The binder covers a largely hydrophobic surface of an SH3 domain-containing protein from Gammaproteobacteria, where leucines and aromatic side chains are bordered by glutamates. It is an 83-residue minibinder that meets this surface mainly through its second helix.

Target: MKYVVIQAHRSGYPRPIRVAKGDLLEIGQRYEGNESWLDWYLCTCAGQEPGWIPAQLIERVGVAQGRALEHYSAHELDVDPGQQVLALLPMNGWLWCRRAGNGELGWLPLEKLQLLE

Starting binder: QSPMAQLKEALRELRAQNPDLSESDFQAIRRDAFRLVFHALMSGAFDEEDDESAKEVPVTHRGRTYTFEMRYAGGRQTVRLLQ

Backbone model:
């Protein structure tokens, strides 16, 4: 679904968590998603700042230890009003989007977007 | 309807077509379907905005394959069960 940016967004974090399939994780706090199967865990991956990862991408291998099942990125887009994005995946008030023009992928808060269609 | 809501509907259809699936078998298929569809969306499998495209997402469980179709057309993603 296509959206237009109605409020500028800048990432608050210069180094969002990024994990590859097989990466080891320390699993912390749980955040319950809007849908029962979309819970998030605050995870630490070696050499990175903590970040939220969907529960479905984490294989538990210990009490507070896990392994990433797939590649995942918490990257956020920097956008200005009037720019257009394609929303690929909505989660918990955020949209994983592709920026029109350059194809960059990243998260944007739904509150800063307006549906074009 | 979001792609994830459409996946939930496709999984309901899958269960209805396969009444002999145990609860545990169905939940395994559901987890794999979610993981693979989620990964395809996150990886930008539909990153060509102006093109129509379709990708098949096979989920294999105990030797049987259940295939979902992810389609992009007219700026919209859809998810449905193939046979």
């Amino acid at each position: 679904m296509k959206y237009v940016v109605i409020q500028a967004h800048r990432s608050g974090y210069p180094r969002p968590i990024r994990v590859a399939k097989g990466d080891l994780l320390e699993i912390g706090q749980r955040y319950e998603g809007n849908e029962s199967w979309l819970d998030w865990y605050l995870c630490t991956c070696a050499g990175q700042e903590p970040g939220w990862i969907p529960a479905q991408l984490i294989e538990r291998v210990g009490v507070a230890q896990g392994r990433a099942l797939e590649h995942y990125s918490a990257h956020e887009l920097d956008v200005d009003p009037g720019q257009q994005v394609l929303a690929l995946l909505p989660m918990n008030g955020w949209l994983w989007c592709r920026r029109a023009g350059n194809g960059e992928l990243g998260w944007l808060p739904l509150e800063k977007l307006q549906l074009l269609e | 309807q979001s792609p994830m809501a459409q996946l939930k509907e496709a999984l309901r259809e899958l269960r209805a077509q396969n009444p002999d699936l145990s609860e545990s078998d169905f939940q395994a298929i559901r987890r794999d379907a979610f993981r693979l569809v989620f990964h395809a969306l996150m990886s930008g499998a539909f990153d060509e905005e102006d093109d129509e495209s379709a990708k098949e997402v096979p989920v294999t469980h105990r030797g049987r394959t259940y295939t979902f179709e992810m389609r992009y057309a007219g700026g919209r993603q859809t998810v449905r069960l193939l046979q």

All structures and outcomes are computed, not measured: each effect comes from comparing predicted interfaces. Every mutant is made from the incumbent, the best design so far, and its substitutions are kept only if it ranks higher.

## Mutant 1

What happens when F46S removes an aromatic ring from a binder loop?

Result: The ranking is essentially unchanged. F46 only grazes target L86, L88 and R98, and serine still brushes R98, so the ring probably contributes little.

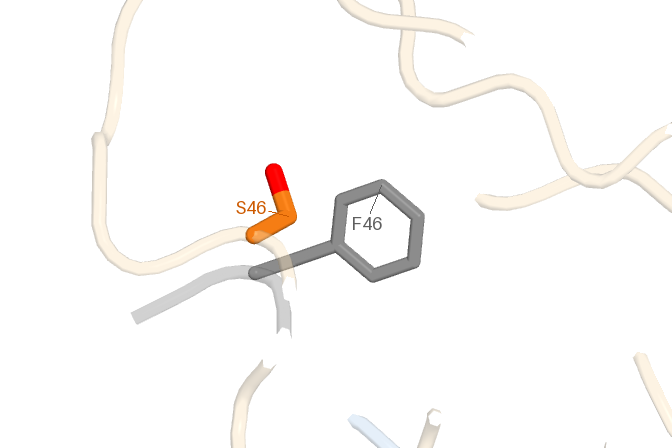
F46S, with the old side chain gray and the new one orange; target residues, blue in close-ups, are too distant to appear here. Throughout, dashed lines are the polar contacts of just the one model drawn; some don't hold up in repeat predictions, and the text doesn't count them.

## Mutant 2

Does trading charge for a ring, through K8F in helix 1, matter?

Result: The mutant ranks about level with the incumbent. The salt bridge to target E35 disappears, while phenylalanine rests against target W37 as lysine does. That bridge appears dispensable here.

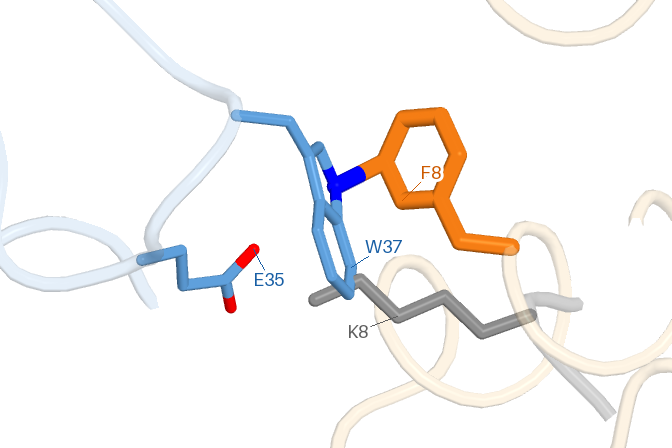
K8F beside target E35 and W37.

## Mutant 3

How does the binder fare with R30A in helix 2, plus R76E and Q77D in strand 3?

Result: It ranks lower. In the incumbent, R30 touches target W37, R76 skims M1, and Q77 lies against L88 and hydrogen-bonds to the A87 backbone. The mutant cannot be placed reliably, so lost contacts and added negative charge are both only possible causes.

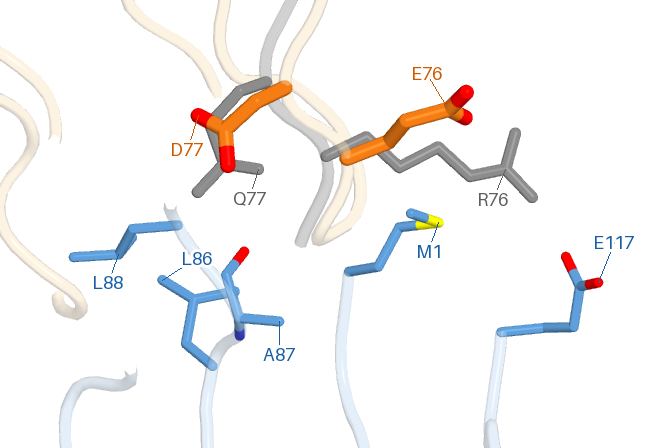
Q77D and R76E with target M1, L86, A87, L88 and E117.

## Mutant 4

What follows from F38N and M42Y in helix 2, with R76G in strand 3?

Result: The modelled interface deteriorates, and the binder's placement becomes uncertain. F38 covers target P54, L57, Y72, L89 and M91, while M42 nestles among target Y72, L89, W96 and W107. Asparagine may be too polar for this patch and tyrosine too bulky, but neither is tested alone.

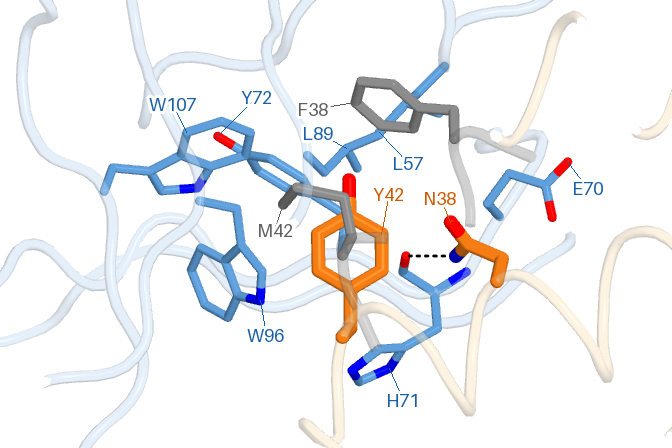
M42Y and F38N amid target L57, Y72, L89, W96 and W107.

## Mutant 5

What does the much larger side chain of S43W do in helix 2?

Result: The modelled interface improves greatly, making this mutant the incumbent. Serine scarcely reaches target L105. Tryptophan spreads across target H71, Y72, S73, W96 and L105 and hydrogen-bonds to the H71 backbone. The indole probably suits this site because it buries a broad surface while offering an NH donor.

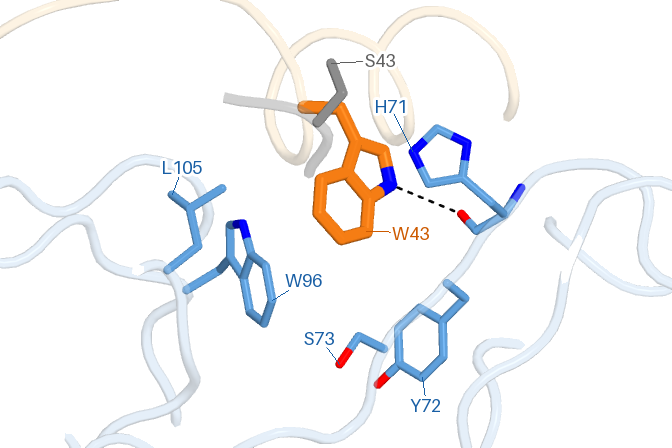
S43W against target H71, Y72, S73, W96 and L105.

## Mutant 6

Where do L36Y and M42V, both in helix 2, leave the design?

Result: It ranks far lower, with no dependable bound arrangement. L36 hardly meets target E70, whereas M42 contacts target Y72 and W96 and makes a backbone hydrogen bond to the latter. Valine, short and less suited to helices, is the likelier culprit, though it is not isolated.

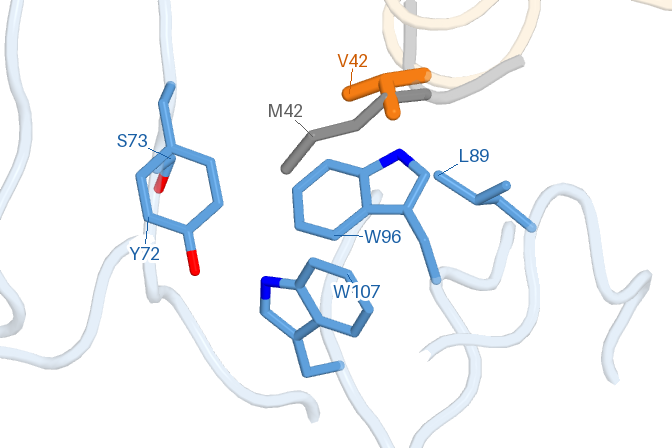
M42V near target Y72, S73, L89, W96 and W107.

## Mutant 7

Suppose helix 2 takes F38I, H39S and W43E together: which way does the ranking move?

Result: The mutant ranks higher and becomes the incumbent. I38 keeps target Q56, L57 and L89 but gives up P54 and M91. S39 adds a hydrogen bond to target E70, while E43 loses nearly all of tryptophan's contacts. The changes at 38 and 39 may together outweigh that loss.

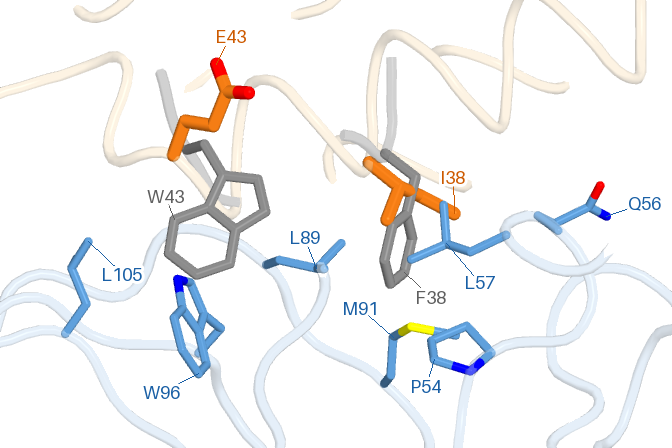
F38I and W43E with target P54, Q56, L57, L89, M91, W96 and L105.

## Mutant 8

What comes of S39V in helix 2, with F46K and D47L in the following loop?

Result: The modelled interface deteriorates. Valine has no hydroxyl to bond with target E70, and position 46 loses its backbone hydrogen bond to target R98. New salt bridges from binder E48 and E49 to target R98 and K2 apparently do not compensate.

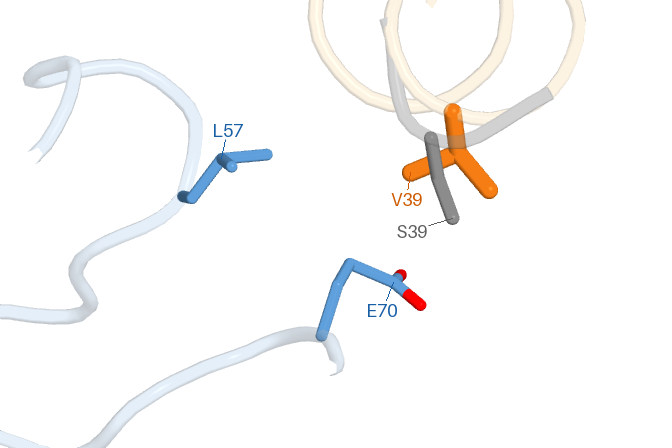
S39V beside target L57 and E70.

## Mutant 9

How do P3L in helix 1 and L41R in helix 2 perform?

Result: The pair ranks lower. Position 3 stays marginal, while R41 retains target L88 and L89 and adds a hydrogen bond to the L88 backbone. The contacts do not explain the drop, though placing a charge among leucines may be costly.

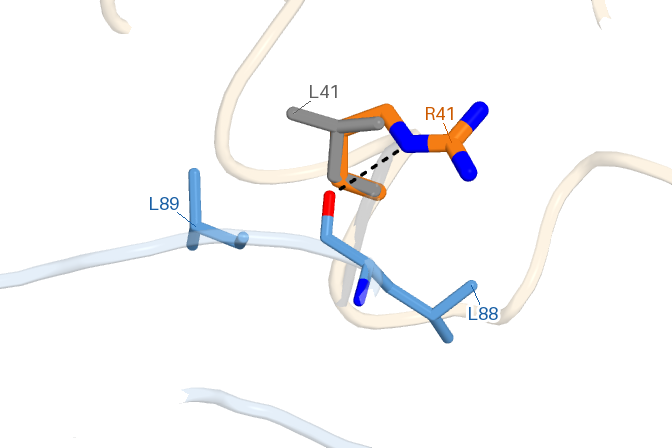
L41R next to target L88 and L89.

## Mutant 10

What about two tryptophans, L41W in helix 2 and Q77W in strand 3?

Result: The modelled interface deteriorates sharply. W41 still meets target L88 and L89, gaining a hydrogen bond to the L88 backbone. Position 77 exchanges its bonds to the target backbone at M1 and L88 for one at A87. With contact largely preserved, crowding is a plausible cause.

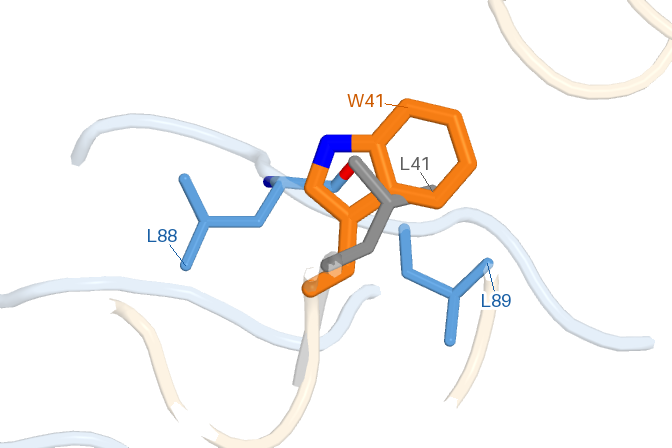
L41W alongside target L88 and L89.

## Mutant 11

What is the effect of E43W in helix 2 with E48Q in the loop?

Result: The modelled interface improves, and both substitutions pass into the incumbent. W43 regains target H71, Y72, S73, W96 and L105, including the bond to H71. Q48 settles against target R98, and binder D47 gains a salt bridge to R98 and contact with L86. The earlier S43W result suggests that tryptophan contributes, although E48Q may too.

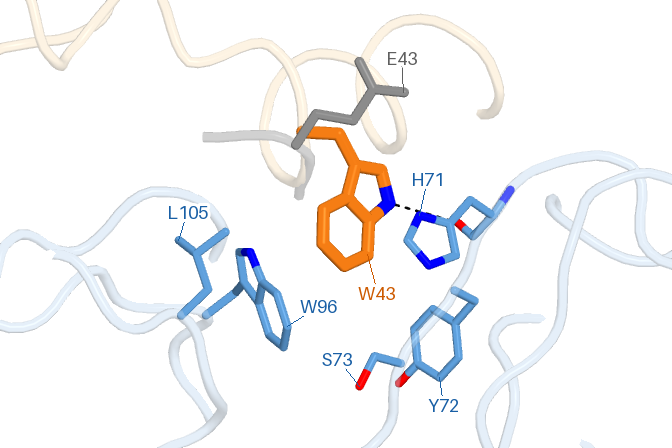
E43W among target H71, Y72, S73, W96 and L105.

## Mutant 12

Do R30K and F34Q, earlier in helix 2, shift the ranking?

Result: It holds about steady. Position 30 loses only faint contact with target S36 and W37. Q34 keeps target W37 and also reaches Q56, so an aromatic ring seems unnecessary there.

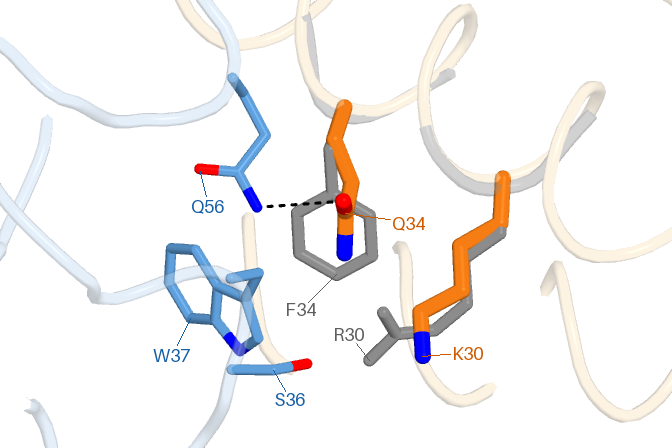
F34Q and R30K near target S36, W37 and Q56.

## Mutant 13

How do the conservative substitutions R35K and L41I in helix 2 and D47E in the loop fare?

Result: This mutant ranks lower. K35 loses the salt bridge to target E70, and E47 the one to target R98, while I41 touches target L88 and L89. Since the charges are preserved, these bridges probably depend on side-chain length and shape.

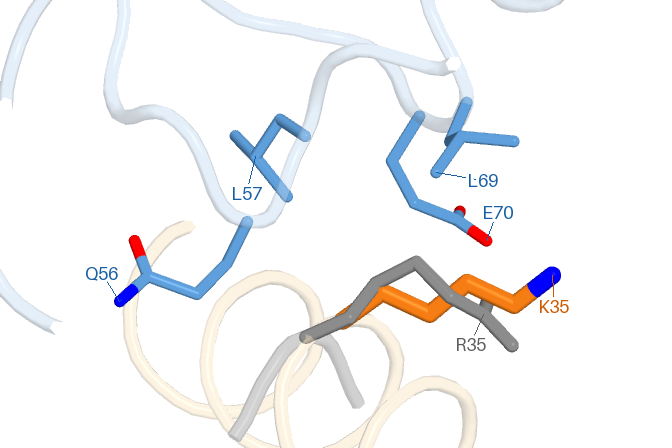
R35K with target Q56, L57, L69 and E70.

## Mutant 14

What if P3V in helix 1 and Q48W in the loop accompany the helix 2 reversion I38F?

Result: The modelled interface deteriorates. V3 remains peripheral, F38 recovers its broad hydrophobic footprint, and W48 reaches target K2, Q84, V85, L86 and A100. However, binder M42 loses target L89, D47 loses L86, and G75 loses its backbone bond to M1. The larger rings may gain contacts at other residues' expense.

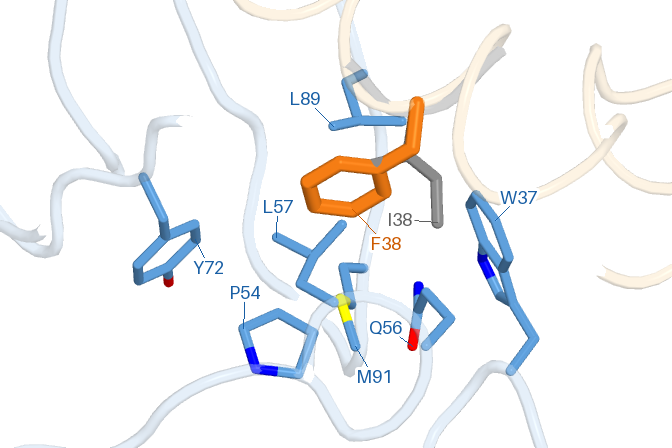
I38F amid target W37, P54, Q56, L57, Y72, L89 and M91.

## Mutant 15

How does the design respond to M42W in helix 2 and R76K in strand 3?

Result: It ranks far lower and has no trustworthy placement. In the incumbent, M42 fits among target Y72, L89 and W96, and R76 touches target M1 and pairs with E117. A rigid indole may not fit where flexible methionine does, but R76K could share the blame.

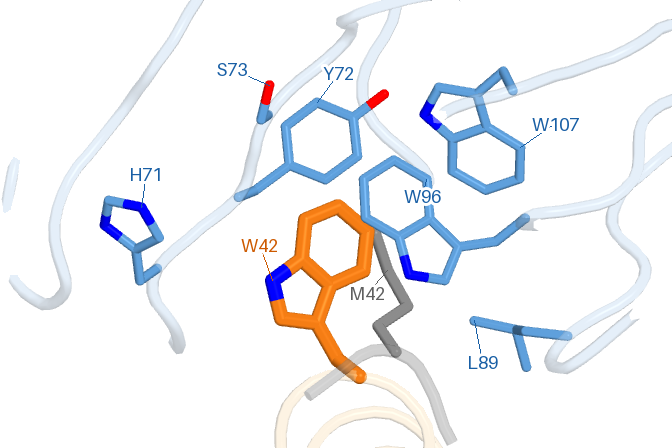
M42W near target H71, Y72, S73, L89, W96 and W107.

## Mutant 16

What do S2M, near the binder's N terminus, and I38S in helix 2 produce?

Result: The modelled interface deteriorates badly. M2 leans on target M1 and P90. S38 hydrogen-bonds to target Q56 and keeps L89 but loses L57, and binder D47 loses its bridge to target R98. A small polar residue at 38 probably leaves the hydrophobic patch poorly covered.

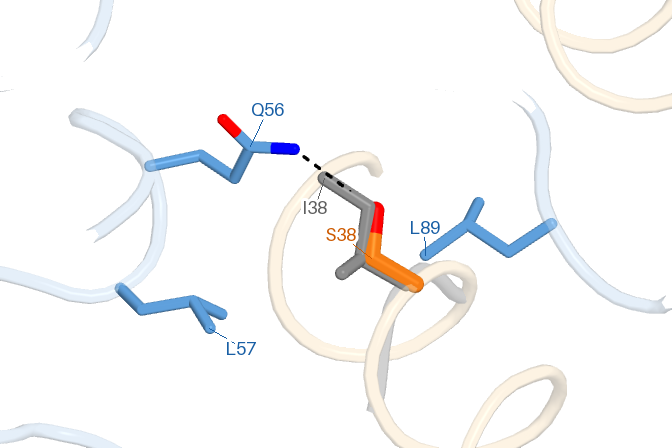
I38S beside target Q56, L57 and L89.

## Mutant 17

Where does M4P in helix 1, combined with L36Q and W43K in helix 2, rank?

Result: Far lower than the incumbent. K43 forms a salt bridge with target E70 but abandons the surface tryptophan covers. P4 loses target P90, and Q36 has no consistent partner. Losing the indole may contribute, but mutant 7 advances without it, so the other substitutions may matter too.

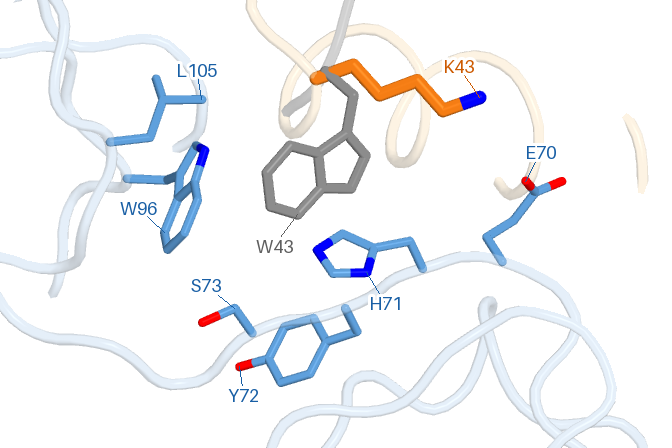
W43K with target E70, H71, Y72, S73, W96 and L105.

## Mutant 18

What happens with K8R in helix 1, R35V in helix 2 and Q48S in the loop?

Result: The combination ranks lower. R8 lies against target W37 instead of pairing with E35, V35 touches target L69 and E70 without a salt bridge, and position 48 shifts from target R98 to L86. Because K8F sheds the E35 bridge at no clear cost, the E70 bridge looks the more important loss.

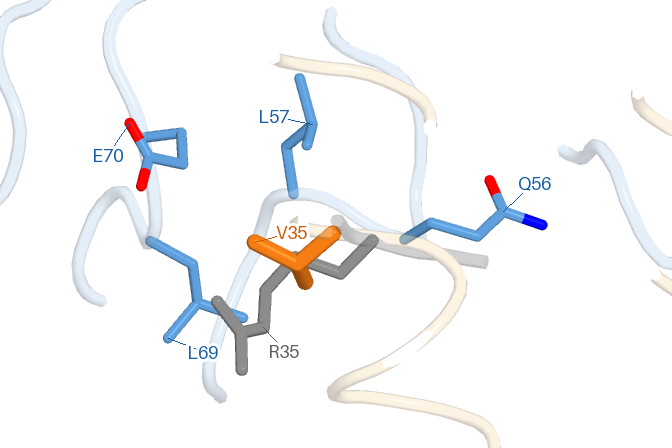
R35V near target Q56, L57, L69 and E70.

## What the target wants

The best design is mutant 11, carrying F38I, H39S, S43W and E48Q. It ranks far higher than the start, and its interface is predicted with confidence.

Final binder: QSPMAQLKEALRELRAQNPDLSESDFQAIRRDAFRLVISALMWGAFDQEDDESAKEVPVTHRGRTYTFEMRYAGGRQTVRLLQ

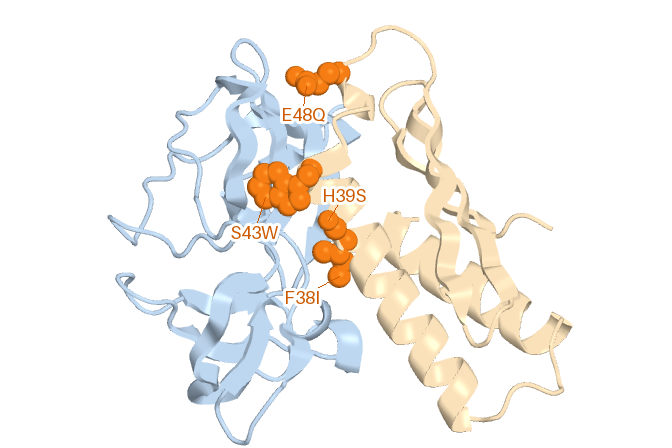
The final complex, with the target pale blue, the binder pale orange and side chains that differ from the start as orange spheres.

The predictions favor a hydrophobic face on helix 2. The clearest preference is tryptophan at binder position 43, covering target H71, Y72, S73, W96 and L105. Evidence elsewhere comes from combined substitutions and is less certain. It favors isoleucine at 38 against target L57 and L89, leucine at 41 against L89, and methionine at 42 between target Y72 and W96.

Around that face, the predictions favor well-matched polar partners: binder R35 and S39 for target E70, and binder D47 and Q48 for target R98. Binder positions 8, 30, 34 and 46 tolerate at least some change. The lower-ranked mutants argue against replacing M42, putting a polar residue at 38, adding charge or bulk at 41, and assuming that a side chain of the same charge will preserve a salt bridge.